Side-chain replacements in a nanobody directed at tRNA pseudouridine synthase B

The target, tRNA pseudouridine synthase B from Betaproteobacteria: MAKRRGQVLDGVVLLDKPEGLSSNHALQRARRTLDAAKAGHTGTLDPFATGLLVCCMGKATKIAGAMLNADKSYVATVRFGEETDSGDLTGHVVAKAPAEFAGVDEAALREVLSRFIGTIEQIPPMYSALKRDGKPLYEYARAGIELEREPRQVTIHGIELLACDGMTAQIDVACSKGTYIRTLAQDIGRALGCYGHLSALRRTQVGPFSLSHAVALDVLQAMPDPKQVLLPMNELPAGLVPVKH

The starting binder, a nanobody of 125 residues: QVQLVESGGGSVQAGGSLRLSCAASGRTSGLKAMAWFRQAPGKERENVAVILINNGRPYYAESVKGRFTISRDNAKNTVYLQMNSLKPEDTAVYYCAALVSERYGGGPPRIYRYWGQGTQVTVSS

The predicted pose of the binder on its target:
Amino acid sequence: MAKRRGQVLDGVVLLDKPEGLSSNHALQRARRTLDAAKAGHTGTLDPFATGLLVCCMGKATKIAGAMLNADKSYVATVRFGEETDSGDLTGHVVAKAPAEFAGVDEAALREVLSRFIGTIEQIPPMYSALKRDGKPLYEYARAGIELEREPRQVTIHGIELLACDGMTAQIDVACSKGTYIRTLAQDIGRALGCYGHLSALRRTQVGPFSLSHAVALDVLQAMPDPKQVLLPMNELPAGLVPVKH
Amino acid sequence: QVQLVESGGGSVQAGGSLRLSCAASGRTSGLKAMAWFRQAPGKERENVAVILINNGRPYYAESVKGRFTISRDNAKNTVYLQMNSLKPEDTAVYYCAALVSERYGGGPPRIYRYWGQGTQVTVSS
Repeated sequence: MAKRRGQVLDGVVLLDKPEGLSSNHALQRARRTLDAAKAGHTGTLDPFATGLLVCCMGKATKIAGAMLNADKSYVATVRFGEETDSGDLTGHVVAKAPAEFAGVDEAALREVLSRFIGTIEQIPPMYSALKRDGKPLYEYARAGIELEREPRQVTIHGIELLACDGMTAQIDVACSKGTYIRTLAQDIGRALGCYGHLSALRRTQVGPFSLSHAVALDVLQAMPDPKQVLLPMNELPAGLVPVKH
Repeated sequence: QVQLVESGGGSVQAGGSLRLSCAASGRTSGLKAMAWFRQAPGKERENVAVILINNGRPYYAESVKGRFTISRDNAKNTVYLQMNSLKPEDTAVYYCAALVSERYGGGPPRIYRYWGQGTQVTVSS
């Protein structure tokens, strides 16, 4: 039997992913910090995004299906005036507001936001991990290929406007699996007639797990005995591990 | 831009207790964690306890679990270390430290940016 590197650790780390790291890089840094032999995450955050990454060690990887299907919540910042091809600040500008655009009225914004609450359709973005022919869409997008994508139903359970200064808005969005907040930002901007894209995205909830219980990666790397952050299998919310029949 | 002021050190017999305090002032909005470190003569500095600012959860080195308790008074920006069942090997200079947000973990892995002056704890057998 080949010797496994690291310790057999079973459980979940609720990680607050920093800006600039891929989900896998953040996961691997957490795994190494705990000296864990096996780890996986349960839902990708883009490198520009921050917030809750549910990191599964060992046997906890069995909750992946439940986490992928879970509702999520985000705090997002929409910047008005420009739309990018990716829907966020990392993309190329593809549309601009008229030269006279001077900011978004808050009452108009609240009215537009209300239109998105409930079951809506989204066309998945080309810059996404959704697969076509075994390949993520973002690989096609990077190659300059745009594919026809069928609309998908998602549910926006609620949108709360947290702040608005006319050029940006911060919103708290609770939504179903497969919701693209980047697409929502584009759609909000188009409905307002001024265009928009995400300038910040922070995941605050994945199913039963909350960012309020998470540990930042740099804190994890600087603490004594970091295995203490591990939620053991018997402390996970009931029903996340599939029952074997 | 964060100042840390420690107090509460002193001498005590083995089995005794002490309580250390660390008051944080200045620009505290970026704090992620506060911690206690100790350094015994001839030994490397060690992190003995950490408390997270966002949720108040404490974490301990194995050598002090069950004997030491780190806590925080959010209203006063003060962190405490209650040290019970003290042993001669707990003799050290104890330092309060604060970890602030960085864009990424770009410094050394132990990136507590702000430190107190240290306070001596002496445990007699």

Numbering runs sequentially along each chain, without an antibody scheme, so any residue numbered above 125 is the target's. The site lies near the target's C-terminus. A loop from Ser212 to Ala216 leads into a helix bearing the acidic Asp218 and the nonpolar Val219 and Ala222. Met223 and Pro224 follow in another loop, then the helical Gln228 and Val229.

In the starting binder, Lys32 of CDR1 pairs with Asp218. From CDR2, Asn55 and Arg57 meet the first loop, while Tyr59 lies against Met223, Gln228 and Val229. From CDR3, Leu99 touches Val219 and Tyr112 touches Ala222.

All structures and outcomes here are computed, and none has been tested by experiment. Each variant is made from, and compared with, the best design so far, called the incumbent.

1. The K32R+L99Y variant is predicted to bind the target far worse. In the incumbent, binder Lys32 forms a salt bridge with Asp218, and both it and Leu99 rest on Val219. The replacements keep the positive charge but enlarge both side chains. The variant cannot be placed reliably on the target, so there are no new contacts to explain the loss.

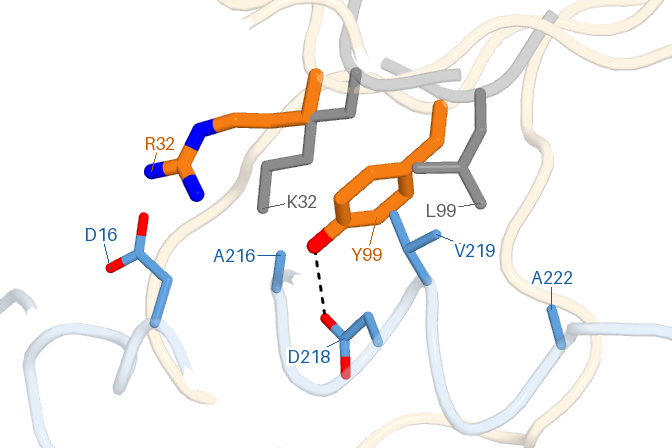
K32R+L99Y beside target Asp16, Ala216, Asp218, Val219 and Ala222, with old side chains in gray, new ones in orange and target residues in blue. Only one of the repeated predictions is pictured each time, with dashes for its possible hydrogen bonds; the description keeps to bonds found in a majority of the models.

2. The binder bearing N55L+I111Y is predicted to fall far short of the incumbent. Binder Asn55 hydrogen-bonds to the backbone of Ser212, while Ile111 only grazes Asp218. A leucine side chain cannot make that hydrogen bond, which may be part of the cost. With no dependable model of the new complex, the bulkier tyrosine cannot be ruled out either.

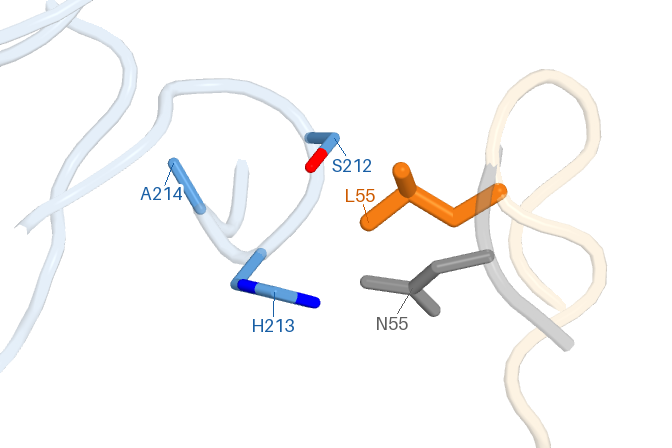
N55L with target Ser212, His213 and Ala214.

3. K32R+A33G, within CDR1, strongly disfavors binding in the prediction. Binder Ala33 makes only a glancing contact with Val219, next to the salt bridge of Lys32. Glycine removes its methyl group and frees the backbone, which might loosen the loop. The variant finds no convincing position on the target, and the two replacements cannot be judged separately.

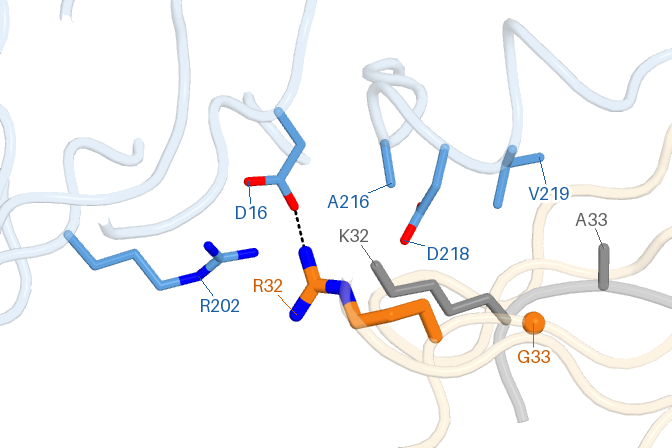
K32R+A33G with target Asp16, Arg202, Ala216, Asp218 and Val219.

4. Relative to the incumbent, Y59P+L99F makes the nanobody a much poorer predicted binder. Binder Tyr59 spreads across Met223, Gln228 and Val229, and Leu99 leans on Val219. Proline offers far less surface than tyrosine and constrains the backbone, a plausible reason why no well-defined complex emerges, although Phe99 may contribute. The starting design remains the incumbent.

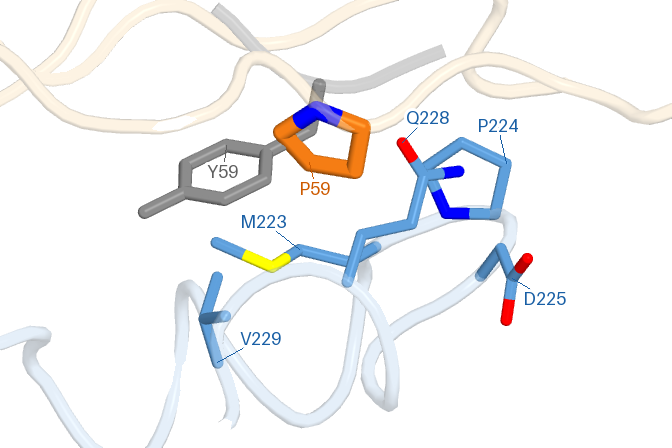
Y59P with target Met223, Pro224, Asp225, Gln228 and Val229.

5. Relative to the incumbent, K32R+Y112H greatly strengthens the predicted association. Binder Arg32 keeps the salt bridge to Asp218 and the contact with Val219. His112 has no lasting contact, whereas Tyr112 lay on Ala222 and hydrogen-bonded to its backbone. The whole binder shifts: Phe37 meets Pro224, Leu99 meets Ala222, and Asn55 gains a hydrogen bond to the Ala214 backbone. Binder Glu62 also escapes the like charge of Asp225, while Asn47 loses its bond to Ala222 and Val50 leaves Met223. Since K32R also appears in variants 1 and 3, the gain may depend on the removal of Tyr112 letting the binder resettle, though neither replacement is tested alone. Both are carried forward.

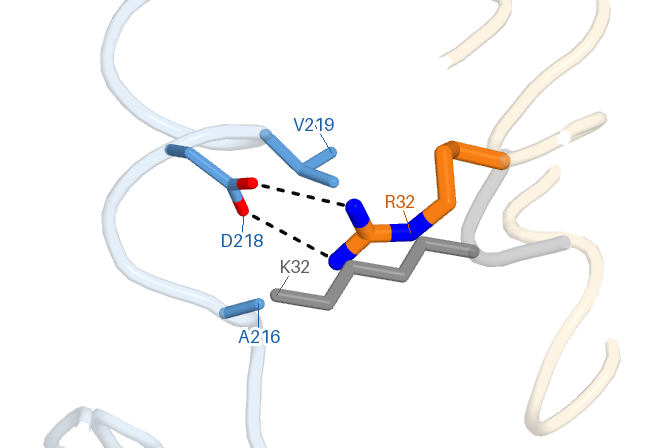
K32R with target Ala216, Asp218 and Val219.

6. With R32I+R57L, the binder is expected to bind much less tightly. Binder Ile32 still touches Val219 but has no charge to offer Asp218. Leu57 does not hold the contact that Arg57 makes with His213, and Leu99 comes away from Ala222. Branched nonpolar side chains appear to be poor substitutes for the reach and charge of arginine at one or both positions.

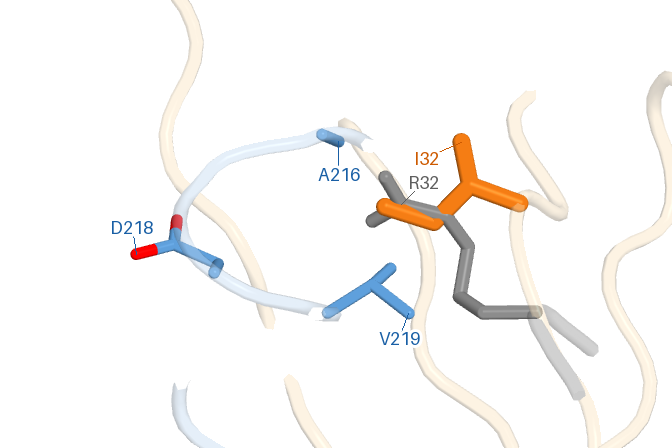
R32I with target Ala216, Asp218 and Val219.

7. The N55T+Y59E variant is computed to bind far worse. Binder Asn55 bonds to the backbone of Ser212 and Ala214, which the shorter threonine may not reach. Glutamate at 59 brings a negative charge where an aromatic ring covers the nonpolar Met223 and Val229. Either could be costly, but the variant's placement is too uncertain to tell.

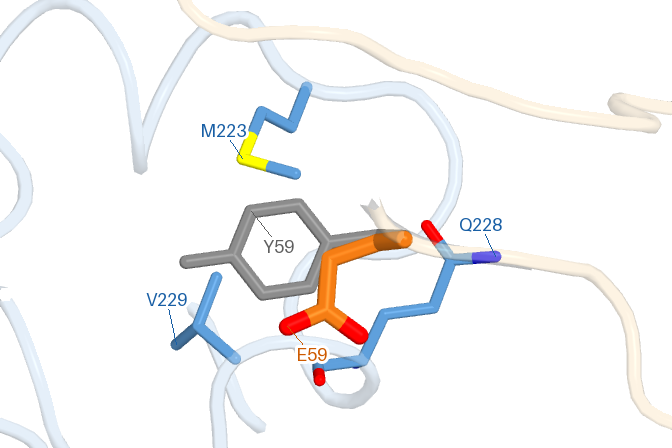
Y59E laid onto the incumbent's pose, with target Met223, Gln228 and Val229.

8. The binder bearing R57K+L99P underperforms the incumbent by a wide predicted margin. Binder Arg57 lies against His213, and Leu99 against Ala222. Lysine keeps the charge but lacks the flat guanidinium group, and proline may distort the base of CDR3. These remain chemical inferences, because no trustworthy bound arrangement is found.

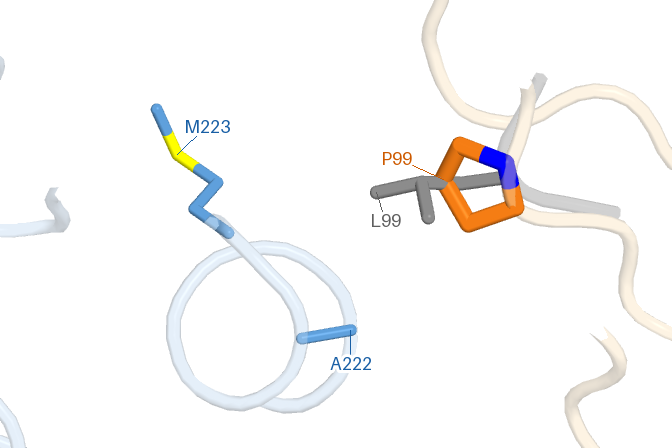
L99P laid onto the incumbent's pose, with target Ala222 and Met223.

9. Relative to the incumbent, A33M makes the nanobody a better predicted binder. Binder Ala33 has no consistent contact by this stage, whereas Met33 reaches Pro224. Nearby, the hydrogen bond to the Ala214 backbone passes from Asn55 to Asn54, Leu52 leaves Val215, and Ile111 leaves Ala222. As the only replacement, A33M earns the credit, probably because a long, flexible, nonpolar side chain spans a gap that alanine cannot. This variant becomes the incumbent.

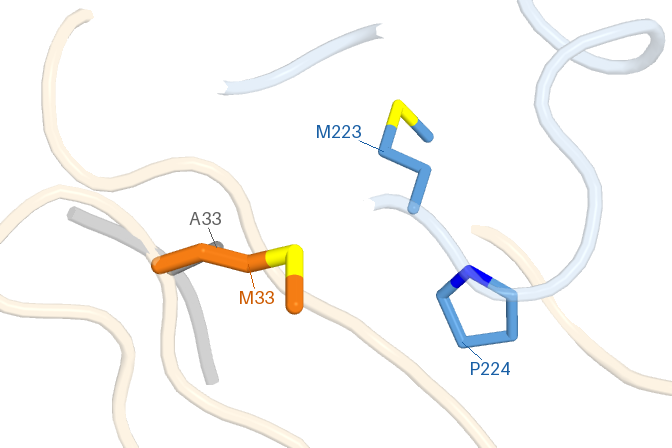
A33M with target Met223 and Pro224.

10. Relative to the incumbent, R57H+Y59T greatly weakens the modelled association. Histidine is shorter than the binder arginine that meets His213, and threonine is probably too small to cover Met223, Gln228 and Val229 as tyrosine does. The variant settles into no reliable pose, so each replacement's share of the loss is unknown.

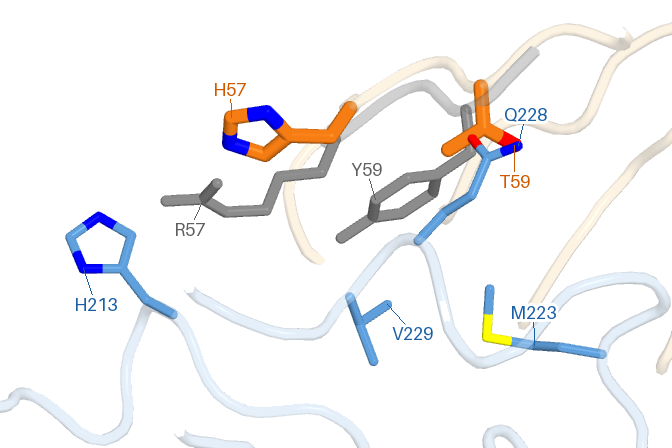
R57H+Y59T with target His213, Met223, Gln228 and Val229.

11. With R110E, the binder is expected to bind about as tightly. Neither arginine nor glutamate at this CDR3 position engages the target steadily, which likely explains why a full charge reversal matters so little. Binder Arg57 loses its contact with His213 at no evident cost. The incumbent stays, with Arg110.

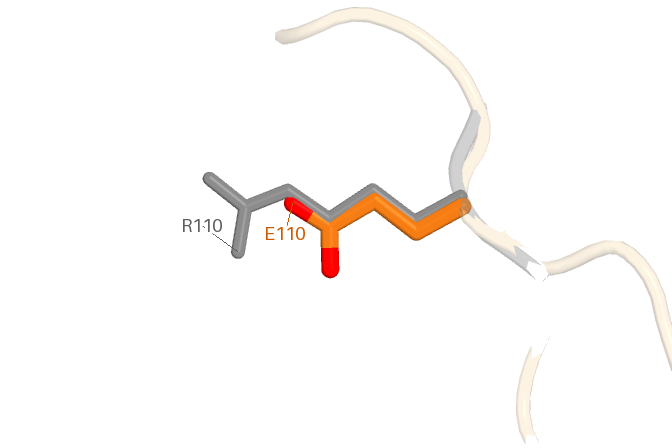
R110E, with no target residue near enough to be drawn.

12. The G30S+L99Y variant is predicted to bind the target better. Binder position 30 has no stable contact before or after, and Tyr99 only brushes Ala222 and Pro224, where Leu99 sat against Ala222. The added packing lies elsewhere: Met33 gains Val219 and Met223, and Leu52 returns to Val215, although Arg113 loses a hydrogen bond to the Ala222 backbone. The benefit therefore seems indirect and cannot be assigned to either replacement. L99Y is also part of the much poorer variant 1, which suggests that its effect depends on the surrounding sequence. Both replacements join the incumbent.

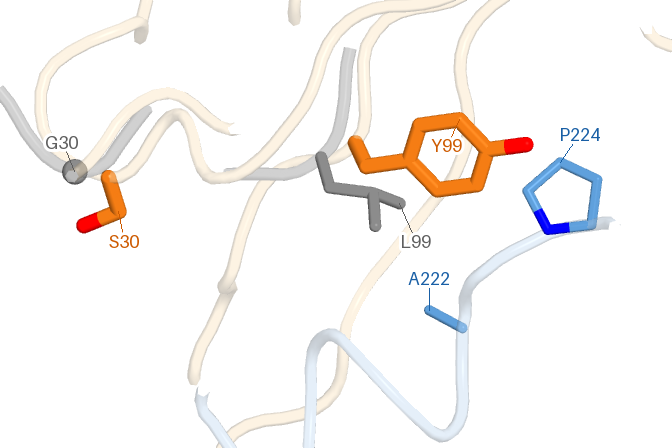
G30S+L99Y with target Ala222 and Pro224.

13. The binder bearing L52S+R57K is predicted to trail far behind the incumbent. Binder Leu52 covers Val215, a nonpolar contact for which the small, polar serine is ill suited, and lysine again replaces the arginine beside His213. Both changes face the same target loop and may loosen the hold on it, but no credible complex is available to confirm this.

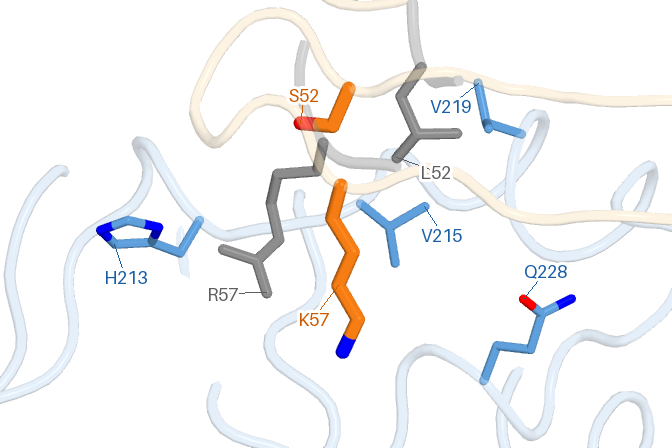
L52S+R57K with target His213, Val215, Val219 and Gln228.

14. Y59V+Y99L, within the binding region, strongly disfavors predicted binding. Binder Val59 keeps Gln228 but no longer reaches Met223 or Val229, and the backbone of neighboring Tyr60 loses its hydrogen bond to Gln228. Met33 also leaves Met223, and Val50 leaves Pro224. New contacts do not compensate: Leu99 rests on Ala222, Asn55 presses against Ser212, and Arg57 bonds to the backbone of His213 and Val229. Because leucine serves at 99 in earlier incumbents, the missing ring at 59 is the likelier main cause.

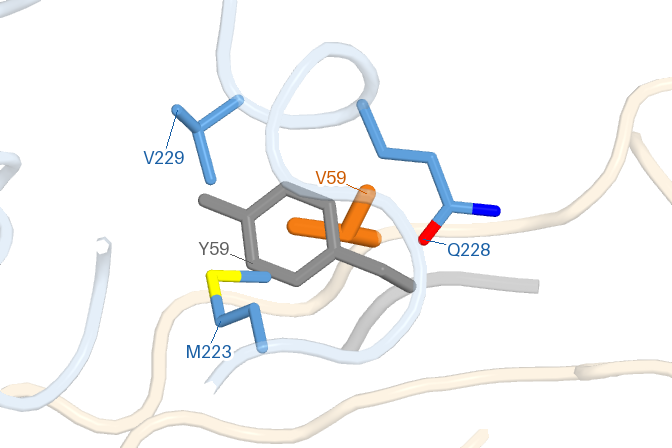
Y59V with target Met223, Gln228 and Val229.

15. Relative to the incumbent, N55S+Y99I makes the nanobody a poorer predicted binder. In this incumbent, binder Asn55 bonds to the backbone of both Ser212 and Ala214, while the shorter Ser55 scarcely reaches Ser212. Ile99 sits against Ala222, but Met33 loses Val219, Leu52 loses Val215 and Arg57 loses His213. The asparagine may help hold CDR2 along the target loop, though its effect is not isolated.

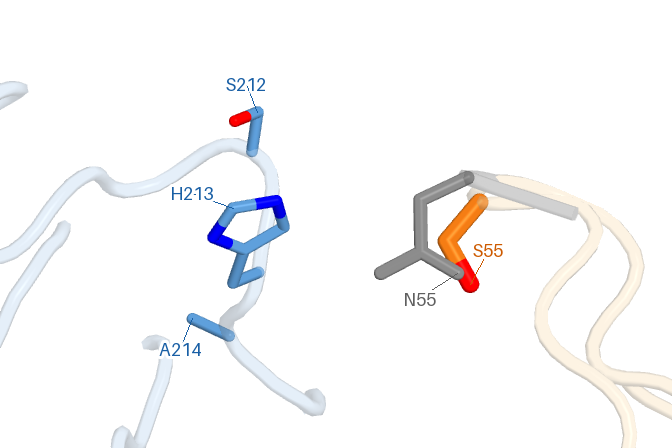
N55S with target Ser212, His213 and Ala214.

16. Relative to the incumbent, L31V+R110D leaves the computed association about the same. Neither binder position makes a persistent contact with either its old or its new side chain. Tyr99 settles more closely onto Pro224 without a clear benefit, and the replacements are not kept.

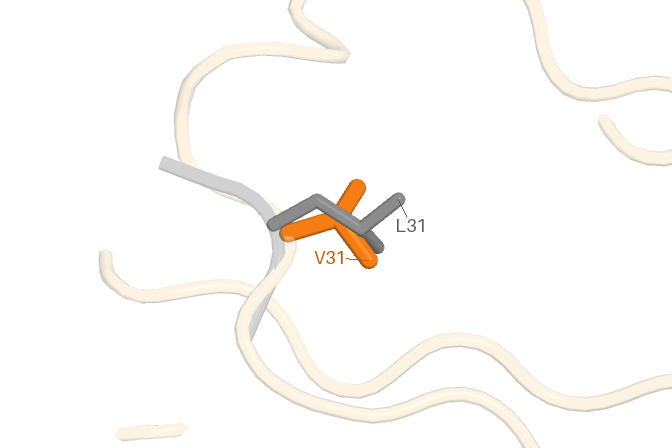
L31V, with no target residue near enough to be drawn.

The best design is variant 12, which carries G30S+K32R+A33M+L99Y+Y112H and is predicted to bind far better than the starting nanobody, with a confidently modelled interface.

Its sequence: QVQLVESGGGSVQAGGSLRLSCAASGRTSSLRMMAWFRQAPGKERENVAVILINNGRPYYAESVKGRFTISRDNAKNTVYLQMNSLKPEDTAVYYCAAYVSERYGGGPPRIHRYWGQGTQVTVSS

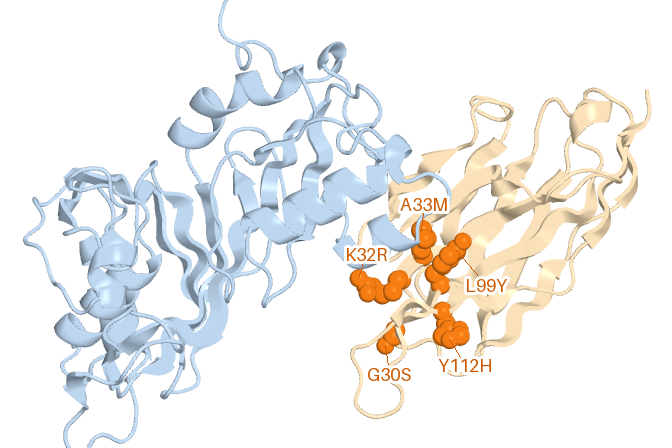
The whole final complex, with the target in pale blue, the binder in pale orange and the side chains that differ from the start as orange spheres.

The predictions favor a binder that covers the nonpolar middle of this site and meets the polar groups around it. In CDR1, that means a positive side chain at 32, here arginine, to pair with target Asp218, and a long nonpolar one at 33, where methionine covers Val219, Ala222 and Met223. A33M is the only improvement traced to a single replacement. Binder Phe37, Asn47 and Val50 gather around target Pro224, and Ile111 lies along Asp218, Val219 and Ala222.

In CDR2, the predictions favor a large aromatic ring at 59 over Met223, Gln228 and Val229, with the Tyr60 backbone bonded to Gln228. They also favor asparagine at 55 for the backbone of Ser212 and Ala214, leucine at 52 against Val215, and arginine at 57 beside His213. Every variant that alters these side chains fares worse, although each carries two replacements, so the individual preferences are inferred.

The changes to avoid, on this computed evidence, are removing the ring at 59, shortening or swapping the other CDR2 contact residues, taking away the charge at 32, and introducing proline at 59 or 99. Binder positions 31 and 110 tolerate the replacements tried but offer no gain. Ser30, Tyr99 and His112 touch the target little or not at all, so any predicted benefit from them probably comes from how they seat the rest of the binder, and may not transfer to another sequence.